The starting design was a 69-residue minibinder modelled with its first helix lying across a largely helical site on a 4'-phosphopantetheinyl transferase N-terminal domain-containing protein from Pseudidiomarina. All structures and outcomes here were computed, so every effect on binding is a prediction and not a measurement.

Target sequence: MMTFTTDLQTLLPQLSPWLSETEAAHALTYQHPARQQQYQGGRALLRQLVCETHGYAPEQVHIRRQPNGAPLLQIAGVSWFCSISHTANAVAVAASPTQPLGIDIEQLKPRRRQDAIIKQYQNGFFVDIGPNDLEGFYQRWTLAEAVTKLEQGLLLKTLRRDPSNYLKKAEFQHQDHCLTCLYRP

Starting binder: NKKHIEIYLLFLDVARAMDKDIDEEDMDRLAQILLEEHGEEENITEEDVKEYLNSDDFDFEDYASYSGY

Folding the sequences together gives this model.
Amino acid sequence: MMTFTTDLQTLLPQLSPWLSETEAAHALTYQHPARQQQYQGGRALLRQLVCETHGYAPEQVHIRRQPNGAPLLQIAGVSWFCSISHTANAVAVAASPTQPLGIDIEQLKPRRRQDAIIKQYQNGFFVDIGPNDLEGFYQRWTLAEAVTKLEQGLLLKTLRRDPSNYLKKAEFQHQDHCLTCLYRP
Amino acid sequence: NKKHIEIYLLFLDVARAMDKDIDEEDMDRLAQILLEEHGEEENITEEDVKEYLNSDDFDFEDYASYSGY
């Protein structure tokens, strides 16, 4: 199960009931307001998703921080798989009780070194993607990021692979964003 | 430069995993610095990047929002 917003600032006031006291305090440790909002949004939206979809009480949903910074989800004493992605004013979250997963959301805007990256991995993940193809770039980029999260690998190694191996995914564009959510079968 | 791109991509992964709020322009600049320090012949690893990002010798005062976990 997954959900996202591309207008985090507008949504945040409605999300505050889903943010724990500990999470609210941790958000203040970030120096940049945009990063504070992304942390708040990711944790609150993930808790809301689980509670509304499965009927858990907010107090049963515990979101912890692993040593590598990634979220660890525990619901009613049971560990769940989860993934959080954020960029600018957007956040995407996913959770599963049984399947490892990875999620990535990006704005459809030119990325630094975009055409150089396409050229370097033309025989791998960017096969059939030409220069200045913004939508094609982000379809492959979000897939590569999701794969890298799912497999706990390195992006530079993922980009050398054949993208056709990852055809079964949730992928969509919403306005000026691209999102990929990938589950291990 | 192919090696520079690989180091830059490594910075993106490691900074996100460590929850470091470093913008992409700074990561690109840091990748160039590491390439110049190590040269093109030396393999630069995930651990090399982690050591660099945990160093107190470099000041990152100019943070911005980027893609993250």

Along that helix, the binder's Leu9, Leu10 and Leu12 met a hydrophobic patch formed by the target's Tyr121, Trp141, Leu154, Leu156 and Leu159. Salt bridges flanked it, from binder Glu6 to target Arg160 and from binder Arg16 to target Glu145. Acidic residues in the following loop and second helix reached further target arginines.

The first round combined Lys2Ser, Arg16Leu, Ser67Arg and Gly68Thr, and was predicted to weaken binding sharply. No reliable pose emerged, so the new contacts were unknown. Leucine could not reproduce Arg16's salt bridge to the target's Glu145, and serine offered less than Lys2 to lay against target Gln120. Binder positions 67 and 68 had made no steady contact.

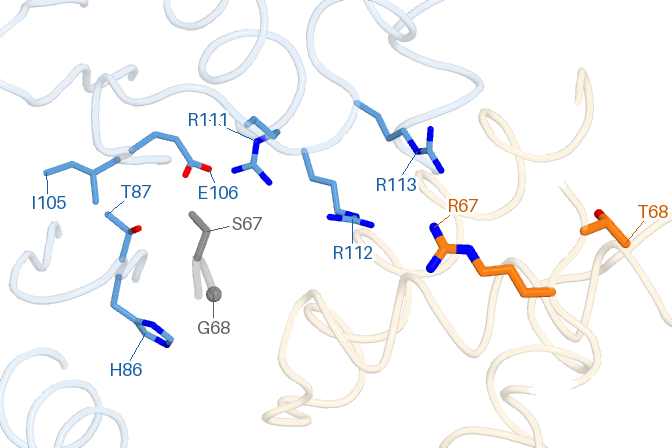
Ser67Arg and Gly68Thr laid onto the earlier pose near target His86 and Arg111 to Arg113, with old side chains gray, new ones orange and target residues blue. Here and below, any dashes link polar atoms that lie close in one sampled model; the text counts only contacts that most of the models share.

Round two paired Glu6Tyr with Tyr69Asn. Predicted binding weakened greatly, and the binder could not be placed with confidence. Tyrosine removed the charge that had paired with target Arg160, while Tyr69 in the binder's tail had no stable partner. Neither swap could be blamed alone.

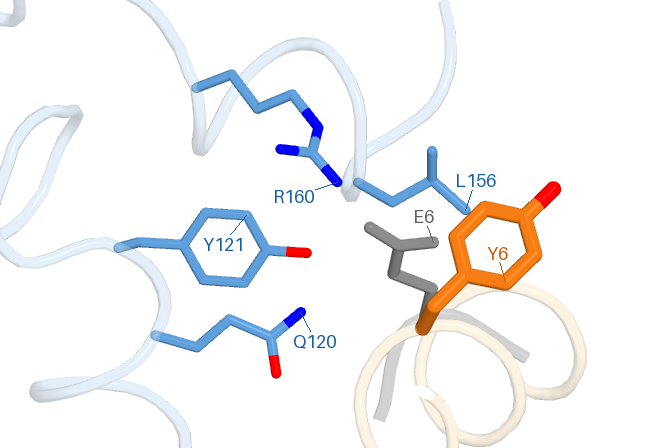
Glu6Tyr beside target Leu156 and Arg160.

In round three, Tyr52Phe and Glu61Gln were predicted to strengthen binding. One removed a hydroxyl from the third helix and the other a charge from the fourth. Neither position touched the target steadily before or after, so the contacts did not explain the gain. This variant became the working design.

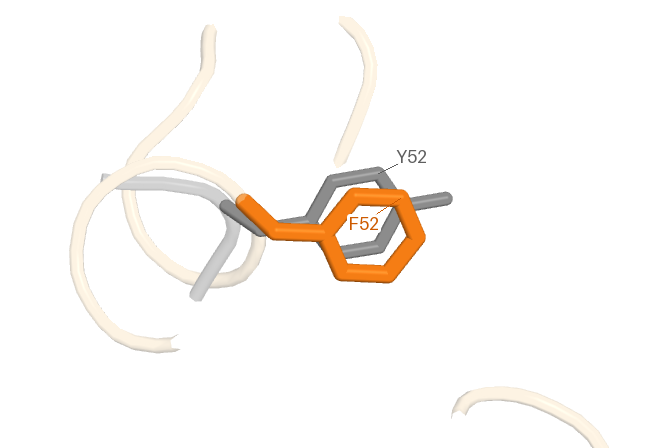
Tyr52Phe, with no target residue near enough to draw.

Round four brought Glu6Asp, Leu10Ile, Leu12Val and Asp21Glu, which were predicted to weaken binding severely and left the pose uncertain. Binder Leu10 had rested on target Leu154 and Leu156, and Leu12 on target Trp141. Isoleucine and valine branch close to the backbone and suit helices less well than leucine, which may have spoiled that fit. The acidic swaps changed the binder's reach toward target Arg160 and His32.

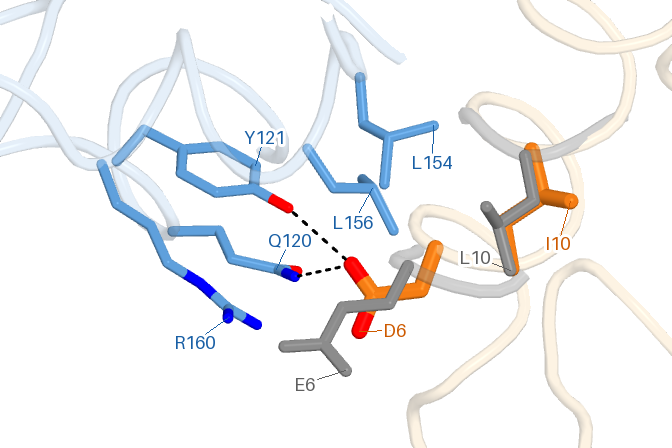
Glu6Asp and Leu10Ile near target Leu154, Leu156 and Arg160.

Ile5Met and Glu46Lys followed in round five, with much weaker predicted binding and no dependable pose. The binder's Ile5 had sat against target Arg113 and Gln120, and methionine was a more flexible substitute. Lysine reversed the charge of a third-helix residue that had touched target Leu154, perhaps unhelpfully on so basic a site.

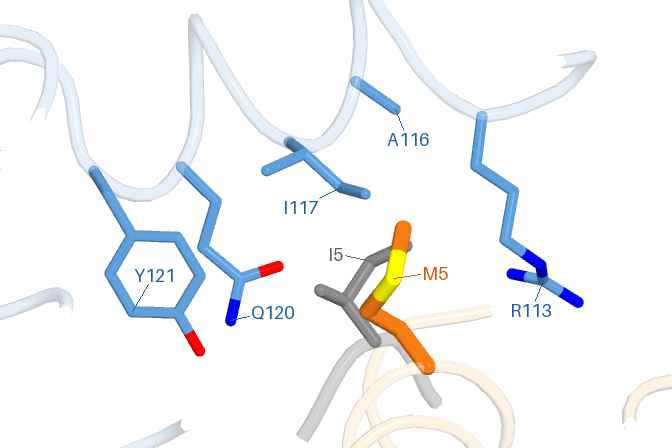
Ile5Met among target Arg113, Ile117 and Gln120.

Round six tried Lys2Arg, Glu6Asp, Asp13Thr and Ala17Pro. Binding was predicted to weaken drastically, and the placement was unresolved. Binder Asp13 had hydrogen-bonded to the backbone of target Leu155, and the backbone of Ala17 to target Arg65. Proline, which disrupts helices, may have distorted this stretch, although the other swaps also altered contacts, including those with target Gln120 and Arg160.

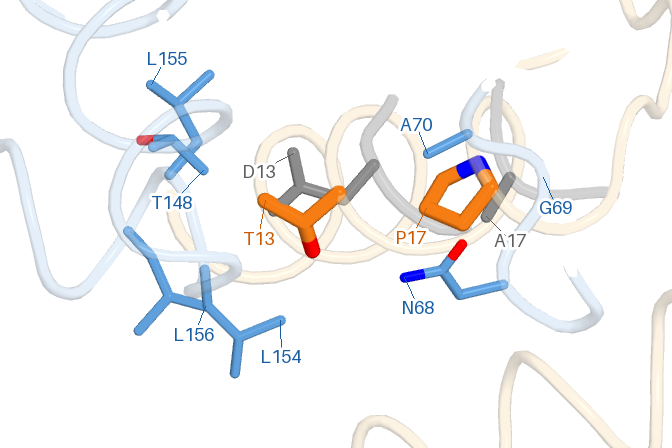
Asp13Thr and Ala17Pro laid onto the earlier pose near target Asn68 and Leu155.

With Leu10Phe and Ala17Ser, round seven was predicted to weaken binding markedly, giving no trustworthy pose. A rigid ring may have fitted poorly where leucine had nestled against target Leu154 and Leu156. Serine could in principle have kept the backbone hydrogen bond to target Arg65, though it favors helices less than alanine.

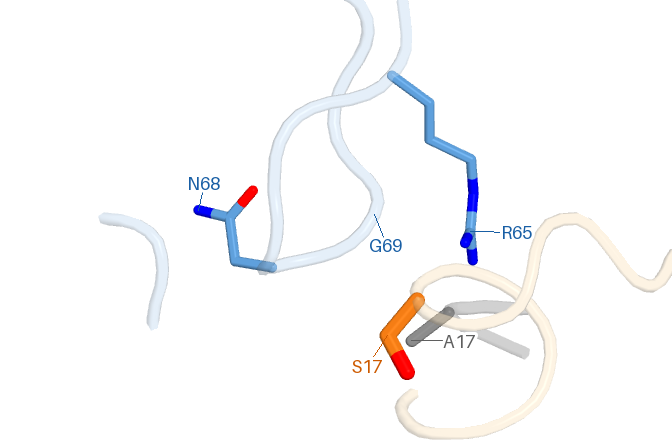
Ala17Ser near target Arg65, Asn68 and Gly69.

Round eight combined Leu10Ala, Asp19Asn, Asp28Glu and Glu46Asp. Predicted binding fell steeply, and no clear pose was found. Alanine removed most of the side chain that had covered target Leu154 and Leu156. Asparagine might have kept Asp19's hydrogen bond to target Tyr30, but not its salt bridge to target Arg35. The remaining swaps kept their charge but changed length beside target Arg112, Arg113 and Leu154.

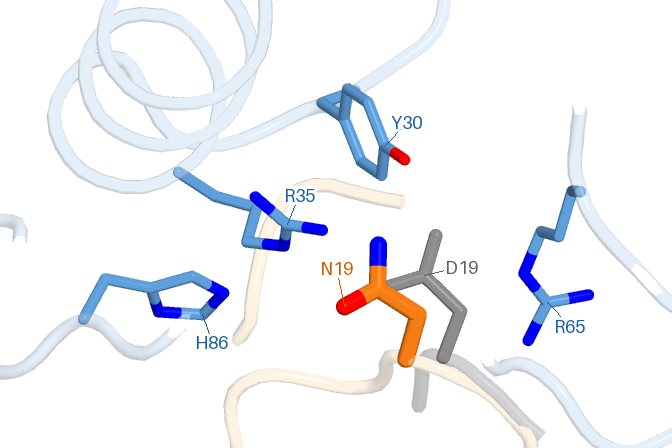
Asp19Asn laid onto the earlier pose near target Tyr30, Arg35 and Arg65.

The swaps of round nine, Glu6Ile and Glu24Met, were predicted to weaken binding substantially, leaving the binder without a settled position. The glutamates had formed salt bridges with target Arg160 and Arg111, respectively. Placing hydrophobic groups beside both arginines may have been costly, but the separate effects were unknown.

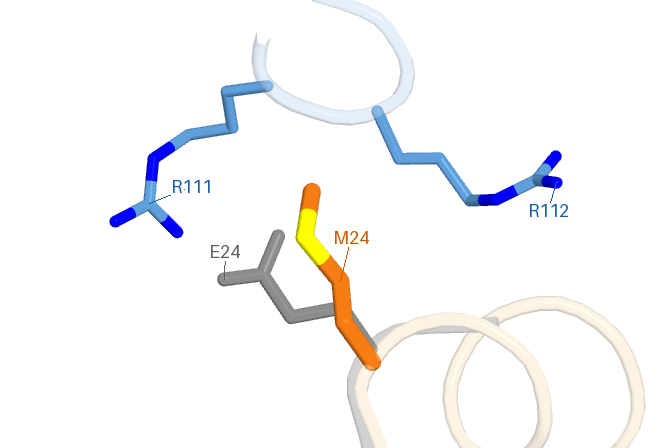
Glu24Met laid onto the earlier pose beside target Arg111 and Arg112.

Round ten introduced Arg16Lys and Asp28Pro, and predicted binding was far weaker, with the pose in doubt. Lysine kept the charge facing target Glu145 but lacked arginine's broad hydrogen-bonding group. Proline removed Asp28's salt bridges to target Arg112 and Arg113 and may also have kinked the binder's second helix.

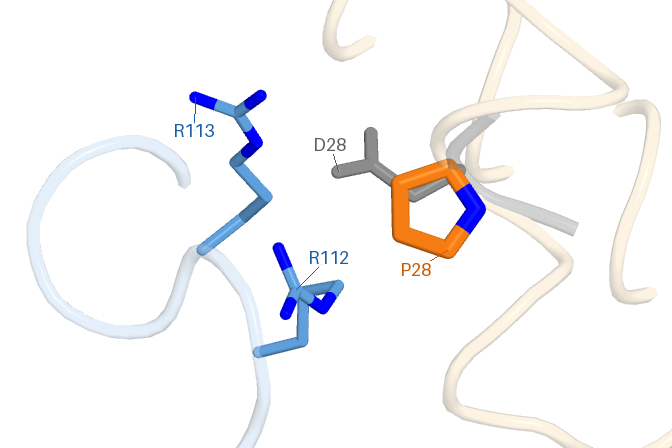
Asp28Pro laid onto the earlier pose beside target Arg112 and Arg113.

Leu10Phe and Glu46Lys came together in round eleven and were predicted to weaken binding heavily. No credible pose resulted. Both original residues had touched target Leu154, so added bulk and a reversed charge may have disturbed the same patch. Each swap had appeared before, but never alone.

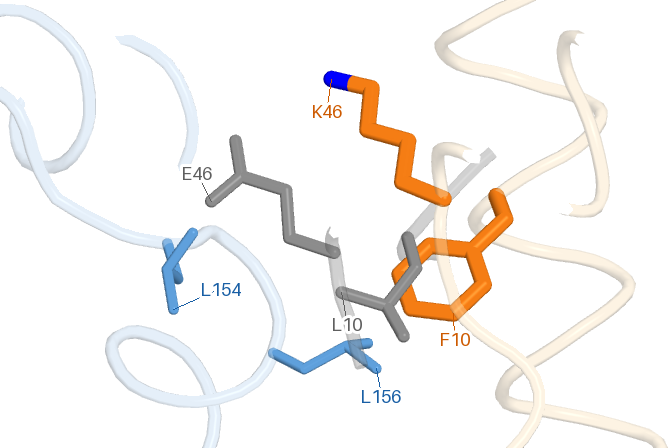
Leu10Phe and Glu46Lys beside target Leu154 and Leu156.

In round twelve, Glu6Arg and Ala17Ser produced a large drop in predicted binding and an unreliable pose. Arginine put a like charge where glutamate had paired with target Arg160, while serine again altered the residue whose backbone met target Arg65. The pairing did not establish that repulsion was responsible.

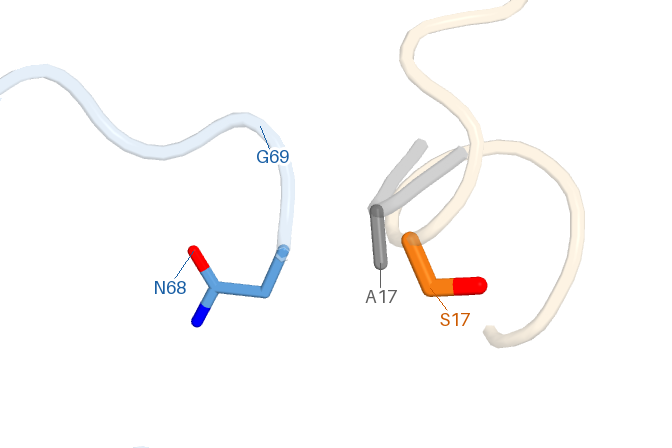
Ala17Ser beside target Asn68 and Gly69.

Round thirteen made Lys2Glu, Tyr8Arg, Asp13Leu and Asp19Tyr. These were predicted to weaken binding considerably, and the binder's placement could not be trusted. Arginine brought positive charge to where Tyr8 had leaned on target Arg113, and the charge beside target Gln120 was reversed. Leucine removed Asp13's like-charge pairing with target Glu145, but also its capacity to hydrogen-bond to target Leu155. Tyrosine gave up the salt bridge to target Arg35.

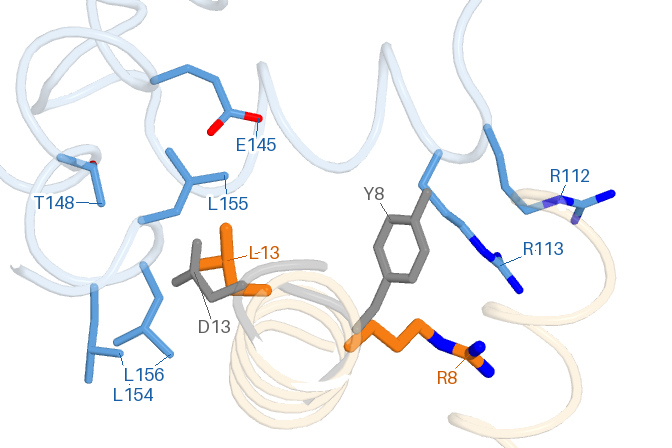
Asp13Leu and Tyr8Arg laid onto the earlier pose near target Arg113, Glu145 and Leu155.

Round fourteen combined Ala17Arg, Asp21Asn, His38Tyr and Asp57Glu, and was predicted to strengthen binding. Binder Arg17 kept the backbone hydrogen bond to target Arg65 and added one to the backbone of target Gly153, a link that alanine's side chain could not make. Asn21 only grazed target His32, and binder positions 38 and 57 still lacked steady contacts. Elsewhere, binder Glu24 gained a hydrogen bond to the backbone of target Arg112, and Tyr66 settled against target Arg35 and His86. No swap could be credited individually, and all four entered the working design.

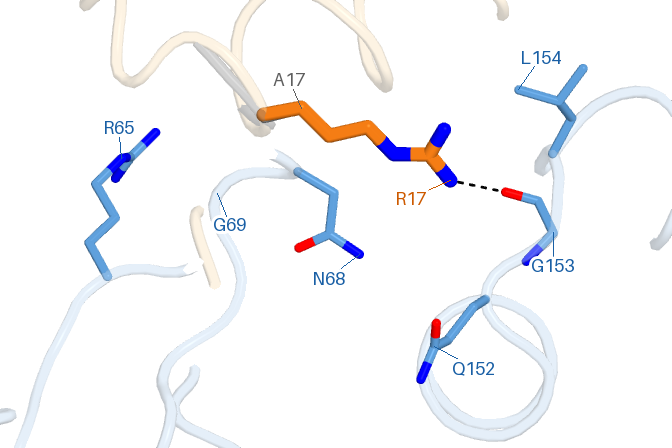
Ala17Arg near target Arg65, Asn68 and Gly153.

Met18Phe and Lys20Gly, in round fifteen, were predicted to strengthen binding greatly. Binder position 18 only brushed target Arg65 with either side chain, and position 20 made no steady contact, but the pose shifted. The binder's Ile5 gained contact with target Ile117, Glu6 with Leu156, and Asn21 with Tyr30. Binder Asp13 no longer sat close to the like charge of target Glu145, although Arg17 lost its bond to target Gly153 and Tyr8 left target Arg112. Glycine may have freed the loop after the first helix, or phenylalanine may have changed the binder's internal packing. Both were kept in the working design.

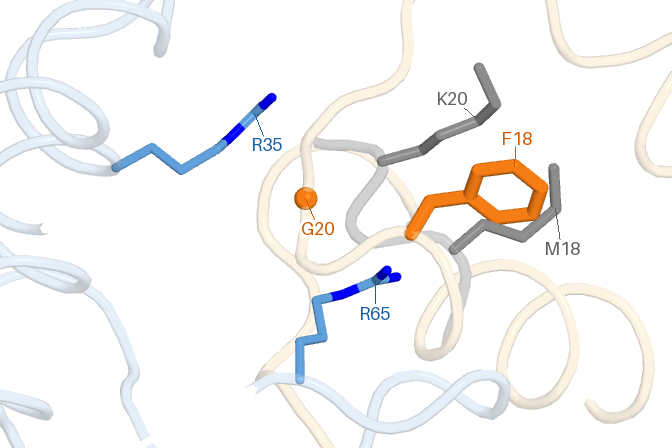
Met18Phe and Lys20Gly near target Arg35 and Arg65.

Round sixteen tried Glu6Lys and Tyr66Asn, which left predicted binding essentially unchanged. Lysine still lay against target Leu156 but replaced the salt bridge to target Arg160 with a like-charge pairing. Asparagine lost Tyr66's hydrogen bond and packing with target Glu145 and only skimmed target Arg111. The backbone of binder Gly68 also lost its bond to target Lys149. New contacts, from binder Asp19 to target Arg35 and binder Tyr69 to target Pro71, may have compensated. The Arg160 salt bridge thus appeared dispensable, at least in this pose. The working design stayed as it was.

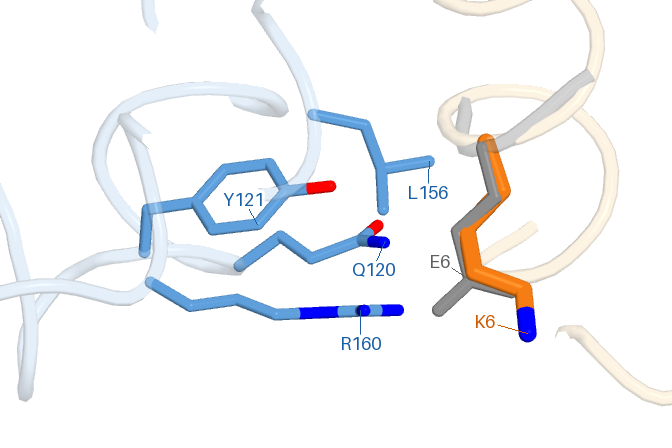
Glu6Lys beside target Leu156 and Arg160.

In round seventeen, Gly20Glu and Tyr69Asn were predicted to weaken binding sharply. The binder's Tyr69 had by now come to rest against target Asn68, Gly69, Ala70 and Lys149, whereas the smaller asparagine held no steady contact. Glu20 found no partner either, and may have stiffened the loop. The pose moved, and although binder Gln61 reached target Gln31, the first helix lost its contacts from Ile5, Glu6 and Leu10 to target Ile117, Leu156 and Leu154, respectively.

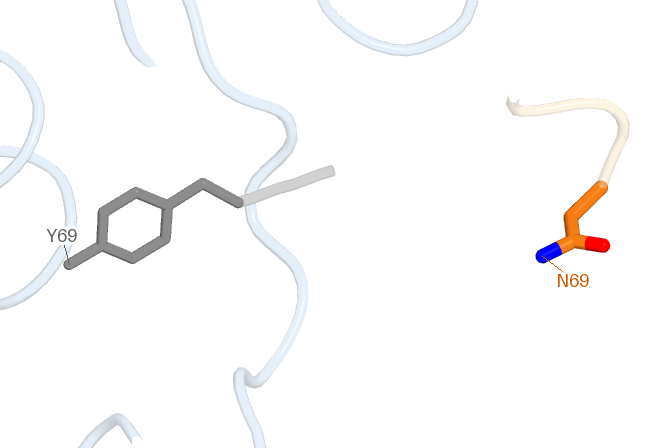
Tyr69Asn, with the old binder laid onto the new pose and no target residue near enough to draw.

The best design was therefore that of round fifteen, carrying Ala17Arg, Met18Phe, Lys20Gly, Asp21Asn, His38Tyr, Tyr52Phe, Asp57Glu and Glu61Gln. Its interface was modelled confidently, and it was predicted to bind far more strongly than the start.

Final binder: NKKHIEIYLLFLDVARRFDGNIDEEDMDRLAQILLEEYGEEENITEEDVKEFLNSDEFDFQDYASYSGY

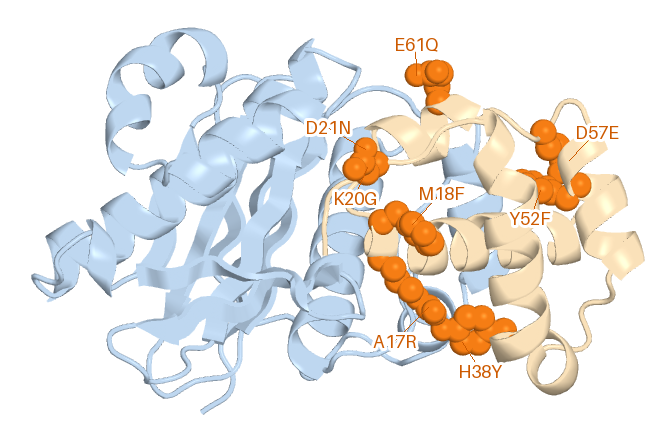
The final complex, with the target pale blue, the binder pale orange and the side chains that differ from the start as orange spheres.

Since no swap was tested alone, the lessons for individual positions remained inferences. The predictions favored an intact first helix with hydrophobic side chains facing the target: Ile5 against Ile117, Leu9 among Tyr121, Trp141 and the nearby leucines, Leu10 against Leu154 and Leu156, and Leu12 against Trp141. Around this core, they favored binder Arg16 paired with target Glu145, Arg17 beside target Arg65 and Asn68, and Asp19 hydrogen-bonded to target Tyr30, followed by a flexible glycine at 20.

The best model also met the target's basic rim with acids: binder Glu41 at Lys157, Glu6 and Glu42 at Arg160, and Asp62 at Arg113, although position 6 tolerated lysine in that pose. Aromatic binder residues covered the edges, with Tyr38 against target Leu154 and Tyr69 against the target's Asn68 to Ala70 and Lys149. The predictions argued against reshaping the core leucines, replacing Arg16, putting proline in the helices, or giving up Gly20 and Tyr69 together.